Minibinder design against 50S ribosomal protein L29

Target, bacterial 50S ribosomal protein L29: MTKKMTELTGAEVNKGVQASESGGTMITGAGIDFYKLLTIRQALQLQMVGMRMSSRLPQGTTLARRHLGLKGNKESLLRQVQELIDRIQAERAADAAERAADAD

Starting binder: ESFIEELIEFTEENSEKIPKFYKKLAKSPEARKIMKKAAKKAIEEAEEEMKEEGEELDEDEVFFYAMQFLNILILKYFASQ

Co-folded model of the target and the binder:
């Protein structure tokens, strides 16, 4: 990985997912990276209600700081992660619309 | 990567249900026990899969793998409602 997850674009995510849909066996990191971002959100949501998967595994704040380079308390980190997800999802929708228009 | 695509889509389709589900789990000692057992199983399966693939058991990667298994269980539960 030469690119930070916070720099991930919706077009990159769609490209990774579409390569898998076309029956190719090539695995791209962008789809996996987006799933990891969603997973960090879930870890923060668990932490917000005082739950953890395990005492020996990291909490959402640890993952957000380590993998995304973000700062703040759990509420701030969850907001920032949600904003990243929302931006990427908007980019995915715009990319899909552009591809559908070009297919005409 | 059809598995990852499905997981992304199910997670986002249920994005509002997941935090409500966690809030309900946190309120019930019995639900917390069930969740803890499911999480332990998910971690065991993740570690087994990582060993089979020759991957190092880094705690962050174990978490990401284990959450995949746990999300499948959660999403199957939502689909059955």
């Amino acid at each position: 990985m030469t690119k930070k997850m916070t720099e991930l674009t919706g077009a990159e995510v769609n490209k990774g997912v579409q390569a898998s849909e076309s029956g190719g066996t090539m695995i791209t990191g962008a789809g996996i990276d987006f799933y990891k971002l969603l997973t960090i959100r879930q870890a923060l949501q668990l932490q917000m209600v005082g739950m953890r998967m395990s005492s020996r595994l990291p909490q959402g704040t640890t993952l957000a700081r380590r993998h995304l380079g973000l700062k703040g308390n759990k509420e701030s980190l969850l907001r920032q992660v949600q904003e990243l997800i929302d931006r990427i999802q908007a980019e995915r929708a715009a990319d899909a619309a552009e591809r559908a228009a070009d297919a005409d | 990567e059809s598995f990852i695509e499905e997981l992304i889509e199910f997670t986002e389709e249920n994005s509002e249900k997941i935090p409500k589900f966690y809030k309900k789990l946190a309120k019930s000692p019995e639900a917390r026990k069930i969740m803890k057992k499911a999480a332990k199983k998910a971690i065991e399966e993740a570690e087994e899969e990582m060993k089979e693939e020759g991957e190092e058991l880094d705690e962050d990667e174990v978490f990401f793998y284990a959450m995949q298994f746990l999300n499948i269980l959660i999403l199957k539960y939502f689909a059955s409602q």

All structures and binding outcomes here are computed predictions, not measurements.

1. The first variant changes binder Phe10 to Leu, Pro19 to Ser, Lys23 to Gln and Glu59 to Asp. On the target, Pro19 meets Gln45, Lys23 grazes Val49, and Glu59 touches Pro58 and pairs with Arg66; Phe10 has no steady partner. The variant underperforms the start in silico. The shorter Asp59 pairs with target Arg56 instead and Ser19 loosens from Gln45, either of which may contribute.

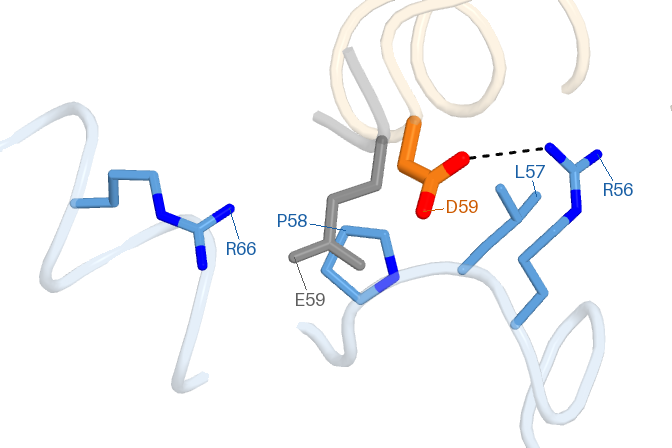
Glu59 to Asp, with the old side chain gray, the new one orange, and target Arg56, Leu57, Pro58 and Arg66 blue. These views use one predicted model apiece and draw its polar contacts as dashes; the discussion ignores those that don't recur across predictions.

2. Binder Glu5 to Tyr, Leu7 to Tyr, Glu12 to Asp and Ile43 to Tyr replace residues touching target Val17, Tyr35, Arg41 and Leu57, respectively. The set comes out behind in the prediction. Tyr7 gains a hydrogen bond to target Gln42, but Asp12 loses the Arg41 salt bridge, a possible cost of shortening the acid.

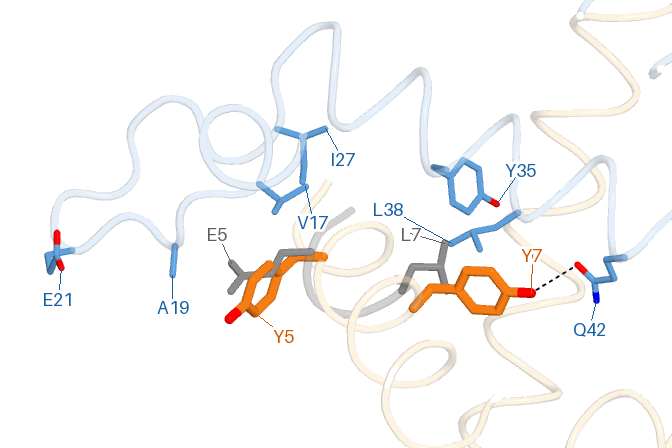
Glu5 to Tyr and Leu7 to Tyr, near target Val17, Tyr35, Leu38 and Gln42.

3. In binder helix 1, Leu7 to Phe and Ile8 to Leu alter neighbors of target Tyr35, while Pro19 to Leu alters a Gln45 contact. Together they are predicted to be deleterious. Phe7 reaches target Leu38, but Leu8 leaves Tyr35, suggesting that shape matters on this hydrophobic patch.

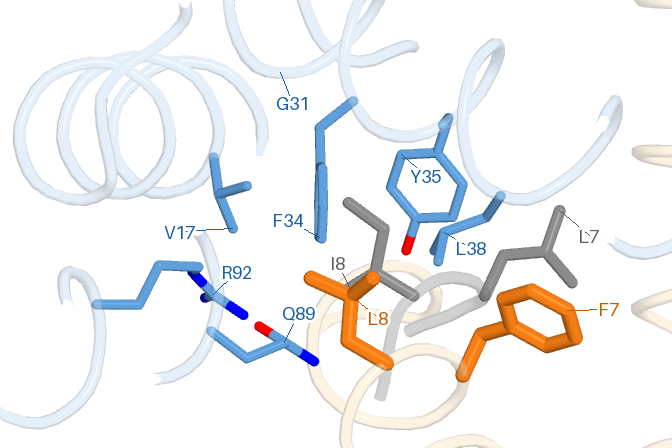
Ile8 to Leu and Leu7 to Phe, beside target Phe34, Tyr35 and Leu38.

4. Still on the starting binder, Leu7 to Trp, Ile18 to Thr and Ala39 to Ser change contacts with target Tyr35, Gln42 and Met53, respectively. This variant comes out ahead in the prediction and becomes the current lead. Trp7 and Ser39 keep their partners, Thr18 only brushes target Gln45, and binder Phe3 joins in at Tyr35. An aromatic cluster there may help, though no mutation is isolated.

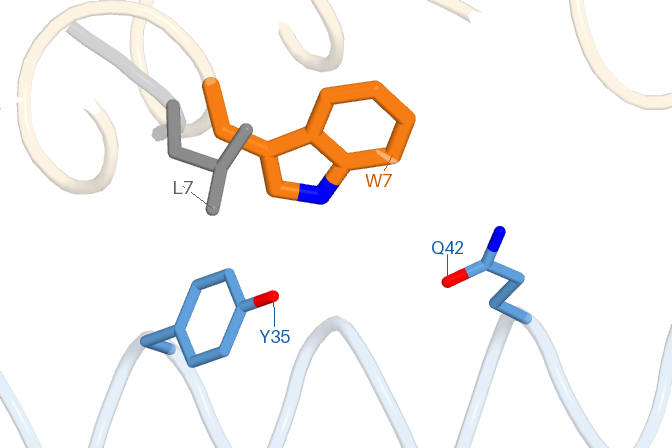
Leu7 to Trp, with target Tyr35 and Gln42.

5. Met35 to Phe changes a binder helix 2 residue resting against target Met51. It outperforms the current lead in silico and is carried forward. The ring keeps Met51 and adds target Leu46 and Met53, probably filling the hydrophobic space between helix and loop better than flexible methionine.

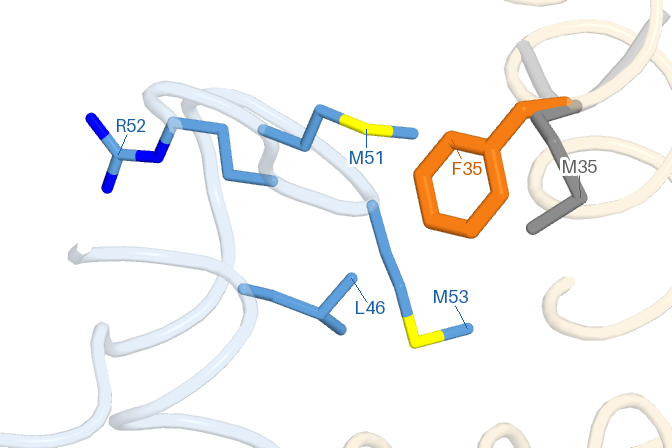
Met35 to Phe, among target Leu46, Met51, Arg52 and Met53.

6. Glu1 to Gln removes a charge from the binder's first residue, which has no steady target contact. The mutation is predicted to be neutral and is not kept. Gln1 also lacks a partner, which likely explains the indifference.

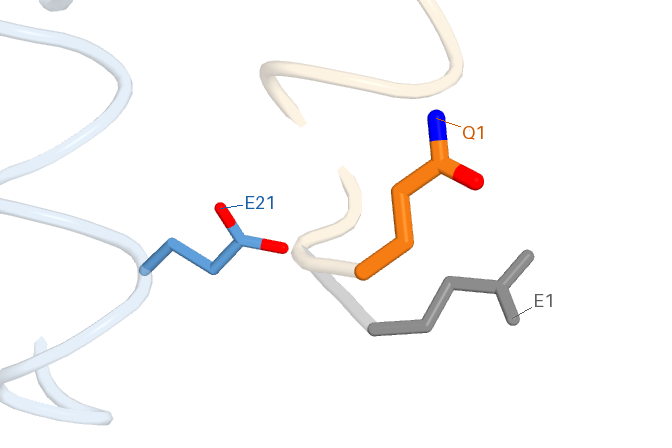
Glu1 to Gln, with target Glu21.

7. Binder Glu1 to Gln is combined with Tyr22 to Gln and Gln68 to Ala. Tyr22 hydrogen-bonds to target Gln42 and lies against Gln45 and Leu46; Gln68 touches target Tyr35. The prediction puts this variant far behind. Gln22 loses Gln42, while Ala68 still meets Tyr35 and adds a backbone hydrogen bond. Since Gln1 alone is neutral, position 22, 68 or both are probably responsible.

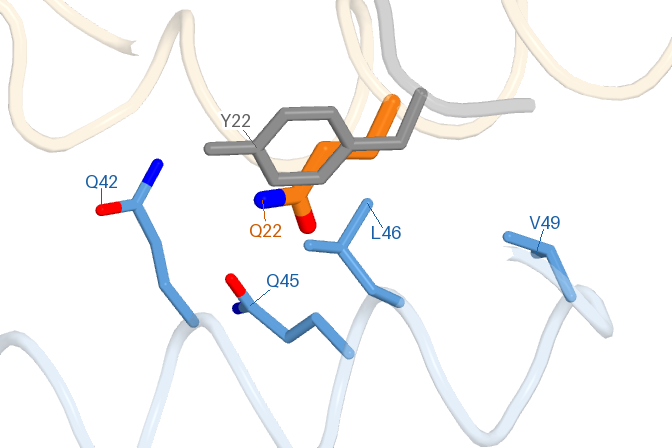
Tyr22 to Gln, facing target Gln42, Gln45, Leu46 and Val49.

8. Next come binder Pro19 to Lys, Tyr22 to Phe and Phe64 to Leu. On the target, Pro19 skims Gln45, Tyr22 bonds to Gln42, and Phe64 spans Lys36, Thr39, Ile40, Leu63 and His67. The variant underperforms heavily in silico. Phe22 retains the ring contacts without the hydrogen bond, and Leu64 reaches only Lys36 and Thr39. Both the missing hydroxyl and the reduced bulk are plausible causes.

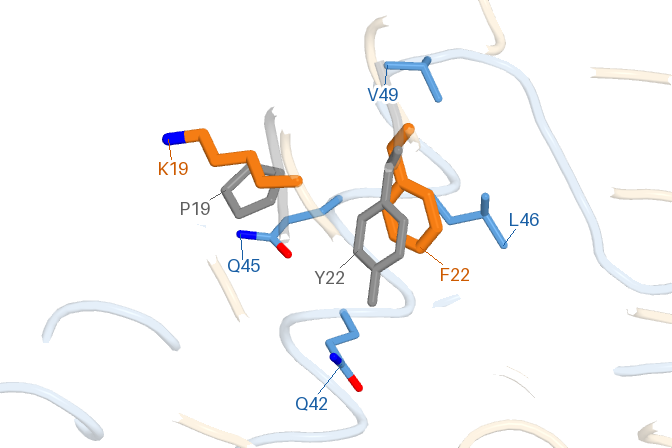
Tyr22 to Phe and Pro19 to Lys, near target Gln42, Gln45 and Leu46.

9. Ser2 to Ala alters a binder residue in faint contact with target Ser20 and Ile27. It is predicted to be strongly deleterious. Ala2 has no steady partner, but so small a contact change does not explain the result. Serine often caps the start of a helix and might do so here.

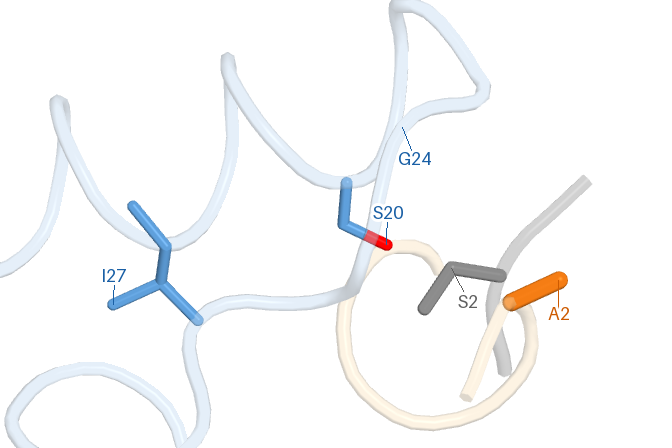
Ser2 to Ala, with target Ser20, Gly24 and Ile27.

10. Binder Tyr22 to Asp, Gln68 to Asn and Leu70 to Glu replace partners of target Gln42, Tyr35 and Met53, respectively. This set comes out far behind in the prediction. Asp22 merely grazes target Val49, Asn68 loses Tyr35, and Glu70 stays against Met53. Removing the ring and placing acids beside nonpolar residues probably both hurt.

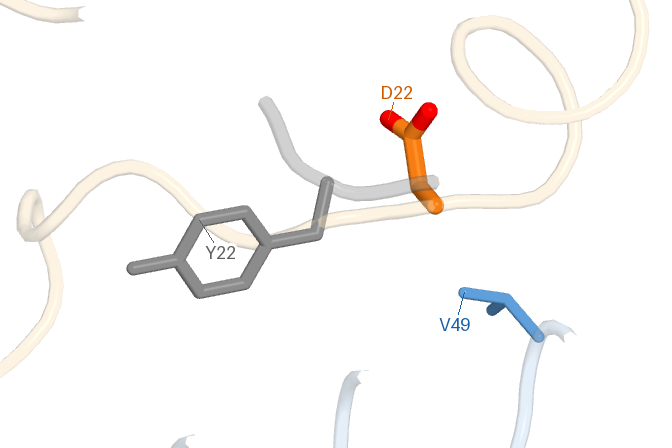
Tyr22 to Asp near target Val49, with the old binder laid onto the new pose.

11. The mutations are binder Lys23 to Leu, Phe35 to Ile and Phe63 to Tyr. On the target, Lys23 brushes Val49, Phe35 covers Leu46, Met51 and Met53, and Phe63 sits among Thr39, Ala43, Met53, Leu57, Pro58 and Leu63. In silico, the variant falls far short of the current lead. Ile35 retains only Met51, while Tyr63 keeps its neighbors but brings a hydroxyl into a mostly nonpolar pocket. Either could be costly.

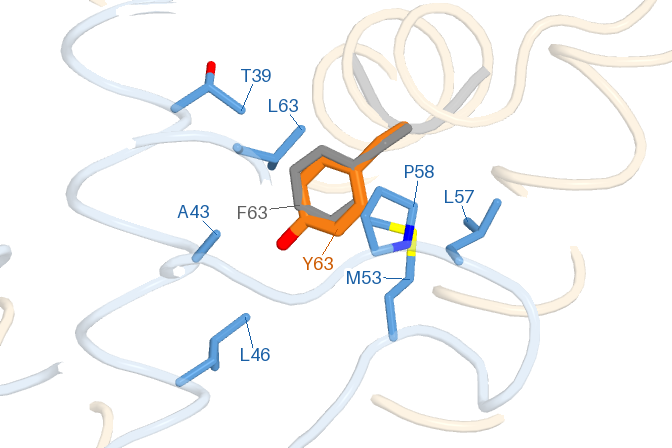
Phe63 to Tyr, among target Thr39, Ala43, Met53, Leu57, Pro58 and Leu63.

12. This variant combines binder Glu1 to Gln, Ile4 to Val, Thr18 to Ile and Lys23 to Leu. Glu1 is free, Ile4 touches target Ile27 and Tyr35, and Thr18 and Lys23 skim target Gln45 and Val49, respectively. Predicted to be beneficial, it becomes the current lead. Val4 keeps Tyr35, the restored Ile18 remains peripheral, and Leu23 settles against Val49. That hydrophobic contact may help, but its share cannot be separated.

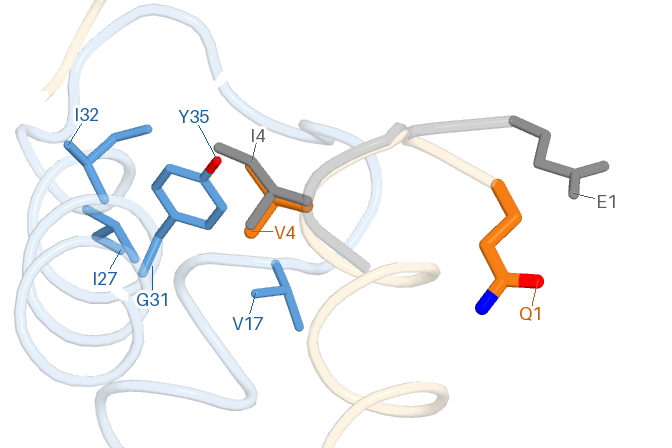
Ile4 to Val and Glu1 to Gln, near target Val17, Ile27 and Tyr35.

13. Gln68 to Ile changes a binder helix 3 residue lying against target Tyr35. The mutation is predicted to be strongly deleterious. Ile68 makes no steady contact, and binder Phe3 and Val4 also leave Tyr35, suggesting that glutamine helps organize the packing around that ring.

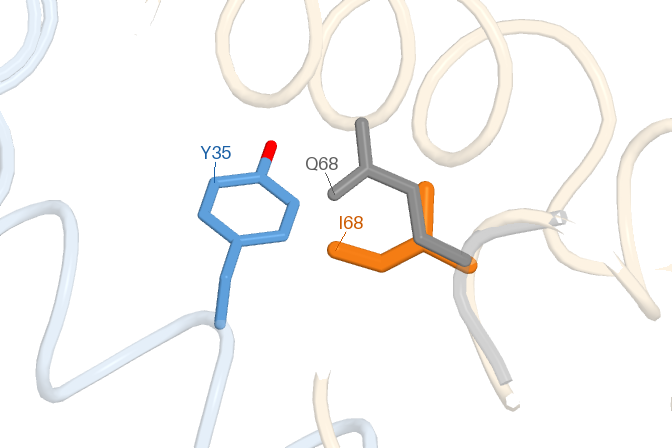
Gln68 to Ile, with target Tyr35.

14. Binder Phe3 to Tyr, Glu5 to Leu, Asp60 to Asn and Phe64 to Tyr alter contacts with target Tyr35, Val17, Arg66 and His67, respectively. The combination underperforms in silico. Tyr64 adds a hydrogen bond to His67, but Tyr3 loses Tyr35, and Asn60 trades the Arg66 salt bridge for a hydrogen bond. These losses may outweigh the gain.

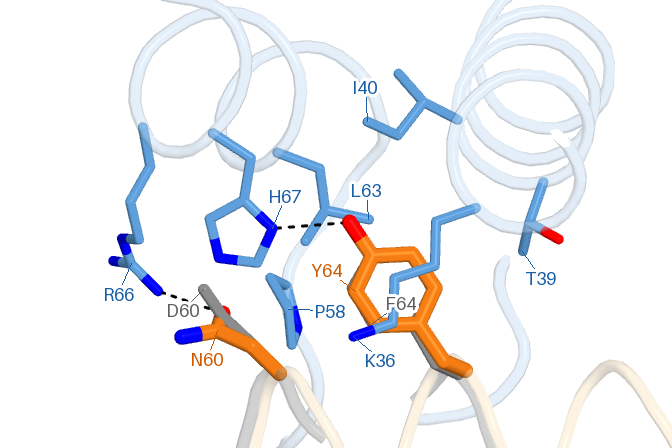
Phe64 to Tyr and Asp60 to Asn, beside target Lys36, Ile40, Arg66 and His67.

15. Binder Ile8 to Leu, Thr11 to Leu and Gln68 to Gly come together. On the target, Ile8 touches Phe34 and Leu38, Thr11 grazes Leu38 and Arg41, and Gln68 meets Tyr35. The prediction places the variant behind. Leu11 engages Tyr35 and Leu38, but Leu8 loses Leu38 and Gly68 offers Tyr35 only a backbone hydrogen bond. Glycine may also weaken helix 3.

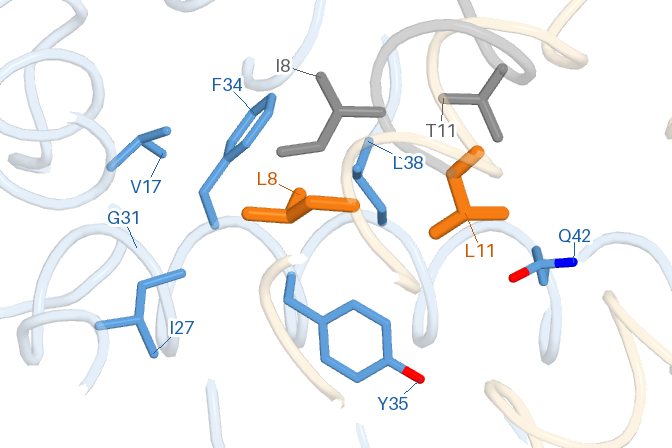
Ile8 to Leu and Thr11 to Leu near target Phe34, Tyr35 and Leu38, with the old binder laid onto the new pose.

16. Glu5 to Val replaces the binder residue against target Val17. It comes out about level in the prediction, and the current lead stays. Val5 keeps the contact, which apparently does not need a charge.

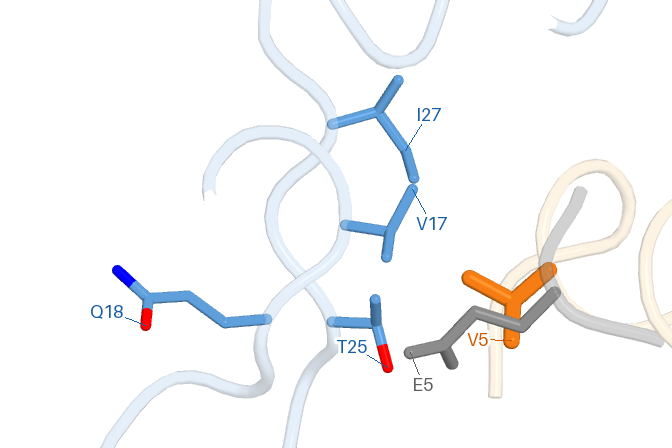
Glu5 to Val, with target Val17, Gln18, Thr25 and Ile27.

17. Binder Ile8 to Val, Gln68 to Asn, Leu70 to Met and Asn71 to Val are combined. The first three touch target Phe34, Tyr35 and Met53, respectively, and Asn71 hydrogen-bonds to target Tyr35 and Gln42. The set is predicted to be deleterious. Val8, Asn68 and Met70 keep those partners, but nonpolar Val71 loses the hydrogen bonds, a likely contributor.

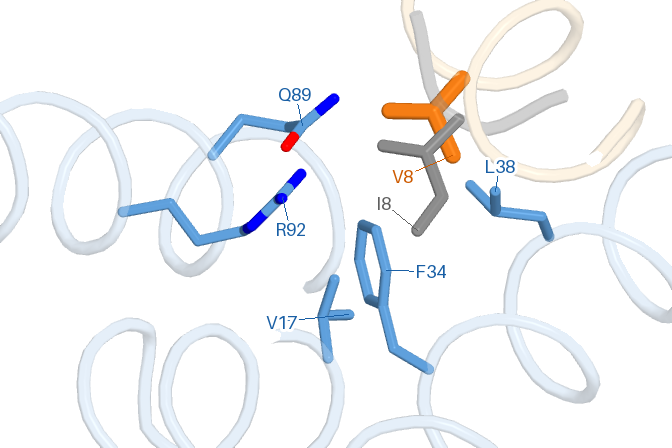
Ile8 to Val, near target Val17, Phe34 and Leu38.

The best design overall is variant 12, far ahead of the start in the prediction and with a confidently modelled interface. It carries Glu1 to Gln, Ile4 to Val, Leu7 to Trp, Lys23 to Leu, Met35 to Phe and Ala39 to Ser.

Final binder: QSFVEEWIEFTEENSEKIPKFYLKLAKSPEARKIFKKASKKAIEEAEEEMKEEGEELDEDEVFFYAMQFLNILILKYFASQ

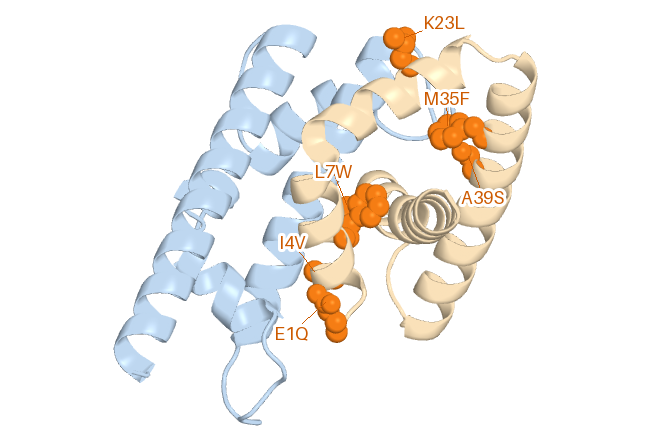
The final complex, with the target pale blue, the binder pale orange and side chains that differ from the start as orange spheres.

The predictions favor hydrophobic cover over target Leu46, Val49, Met51 and Met53. Binder Phe35 is the clearest gain there, with Leu23 a possible help. Around target Tyr35, they favor a cluster of binder Phe3, Val4, Trp7 and Gln68, with Ile8 alongside on target Phe34 and Leu38. Binder Phe63 and Phe64 supply broad aromatic contacts on either side of target Thr39.

The favored designs also keep specific polar links: binder Tyr22 to target Gln42, binder Asn71 to target Tyr35 and Gln42, and binder Asp60 to target Arg66. Single mutations suggest that binder positions 1 and 5 tolerate change, and warn against Ala2 and Ile68. Less directly, the combined variants argue against removing those polar links, shrinking the aromatic residues at 22, 35 or 64, or adding polarity at 63 or 70.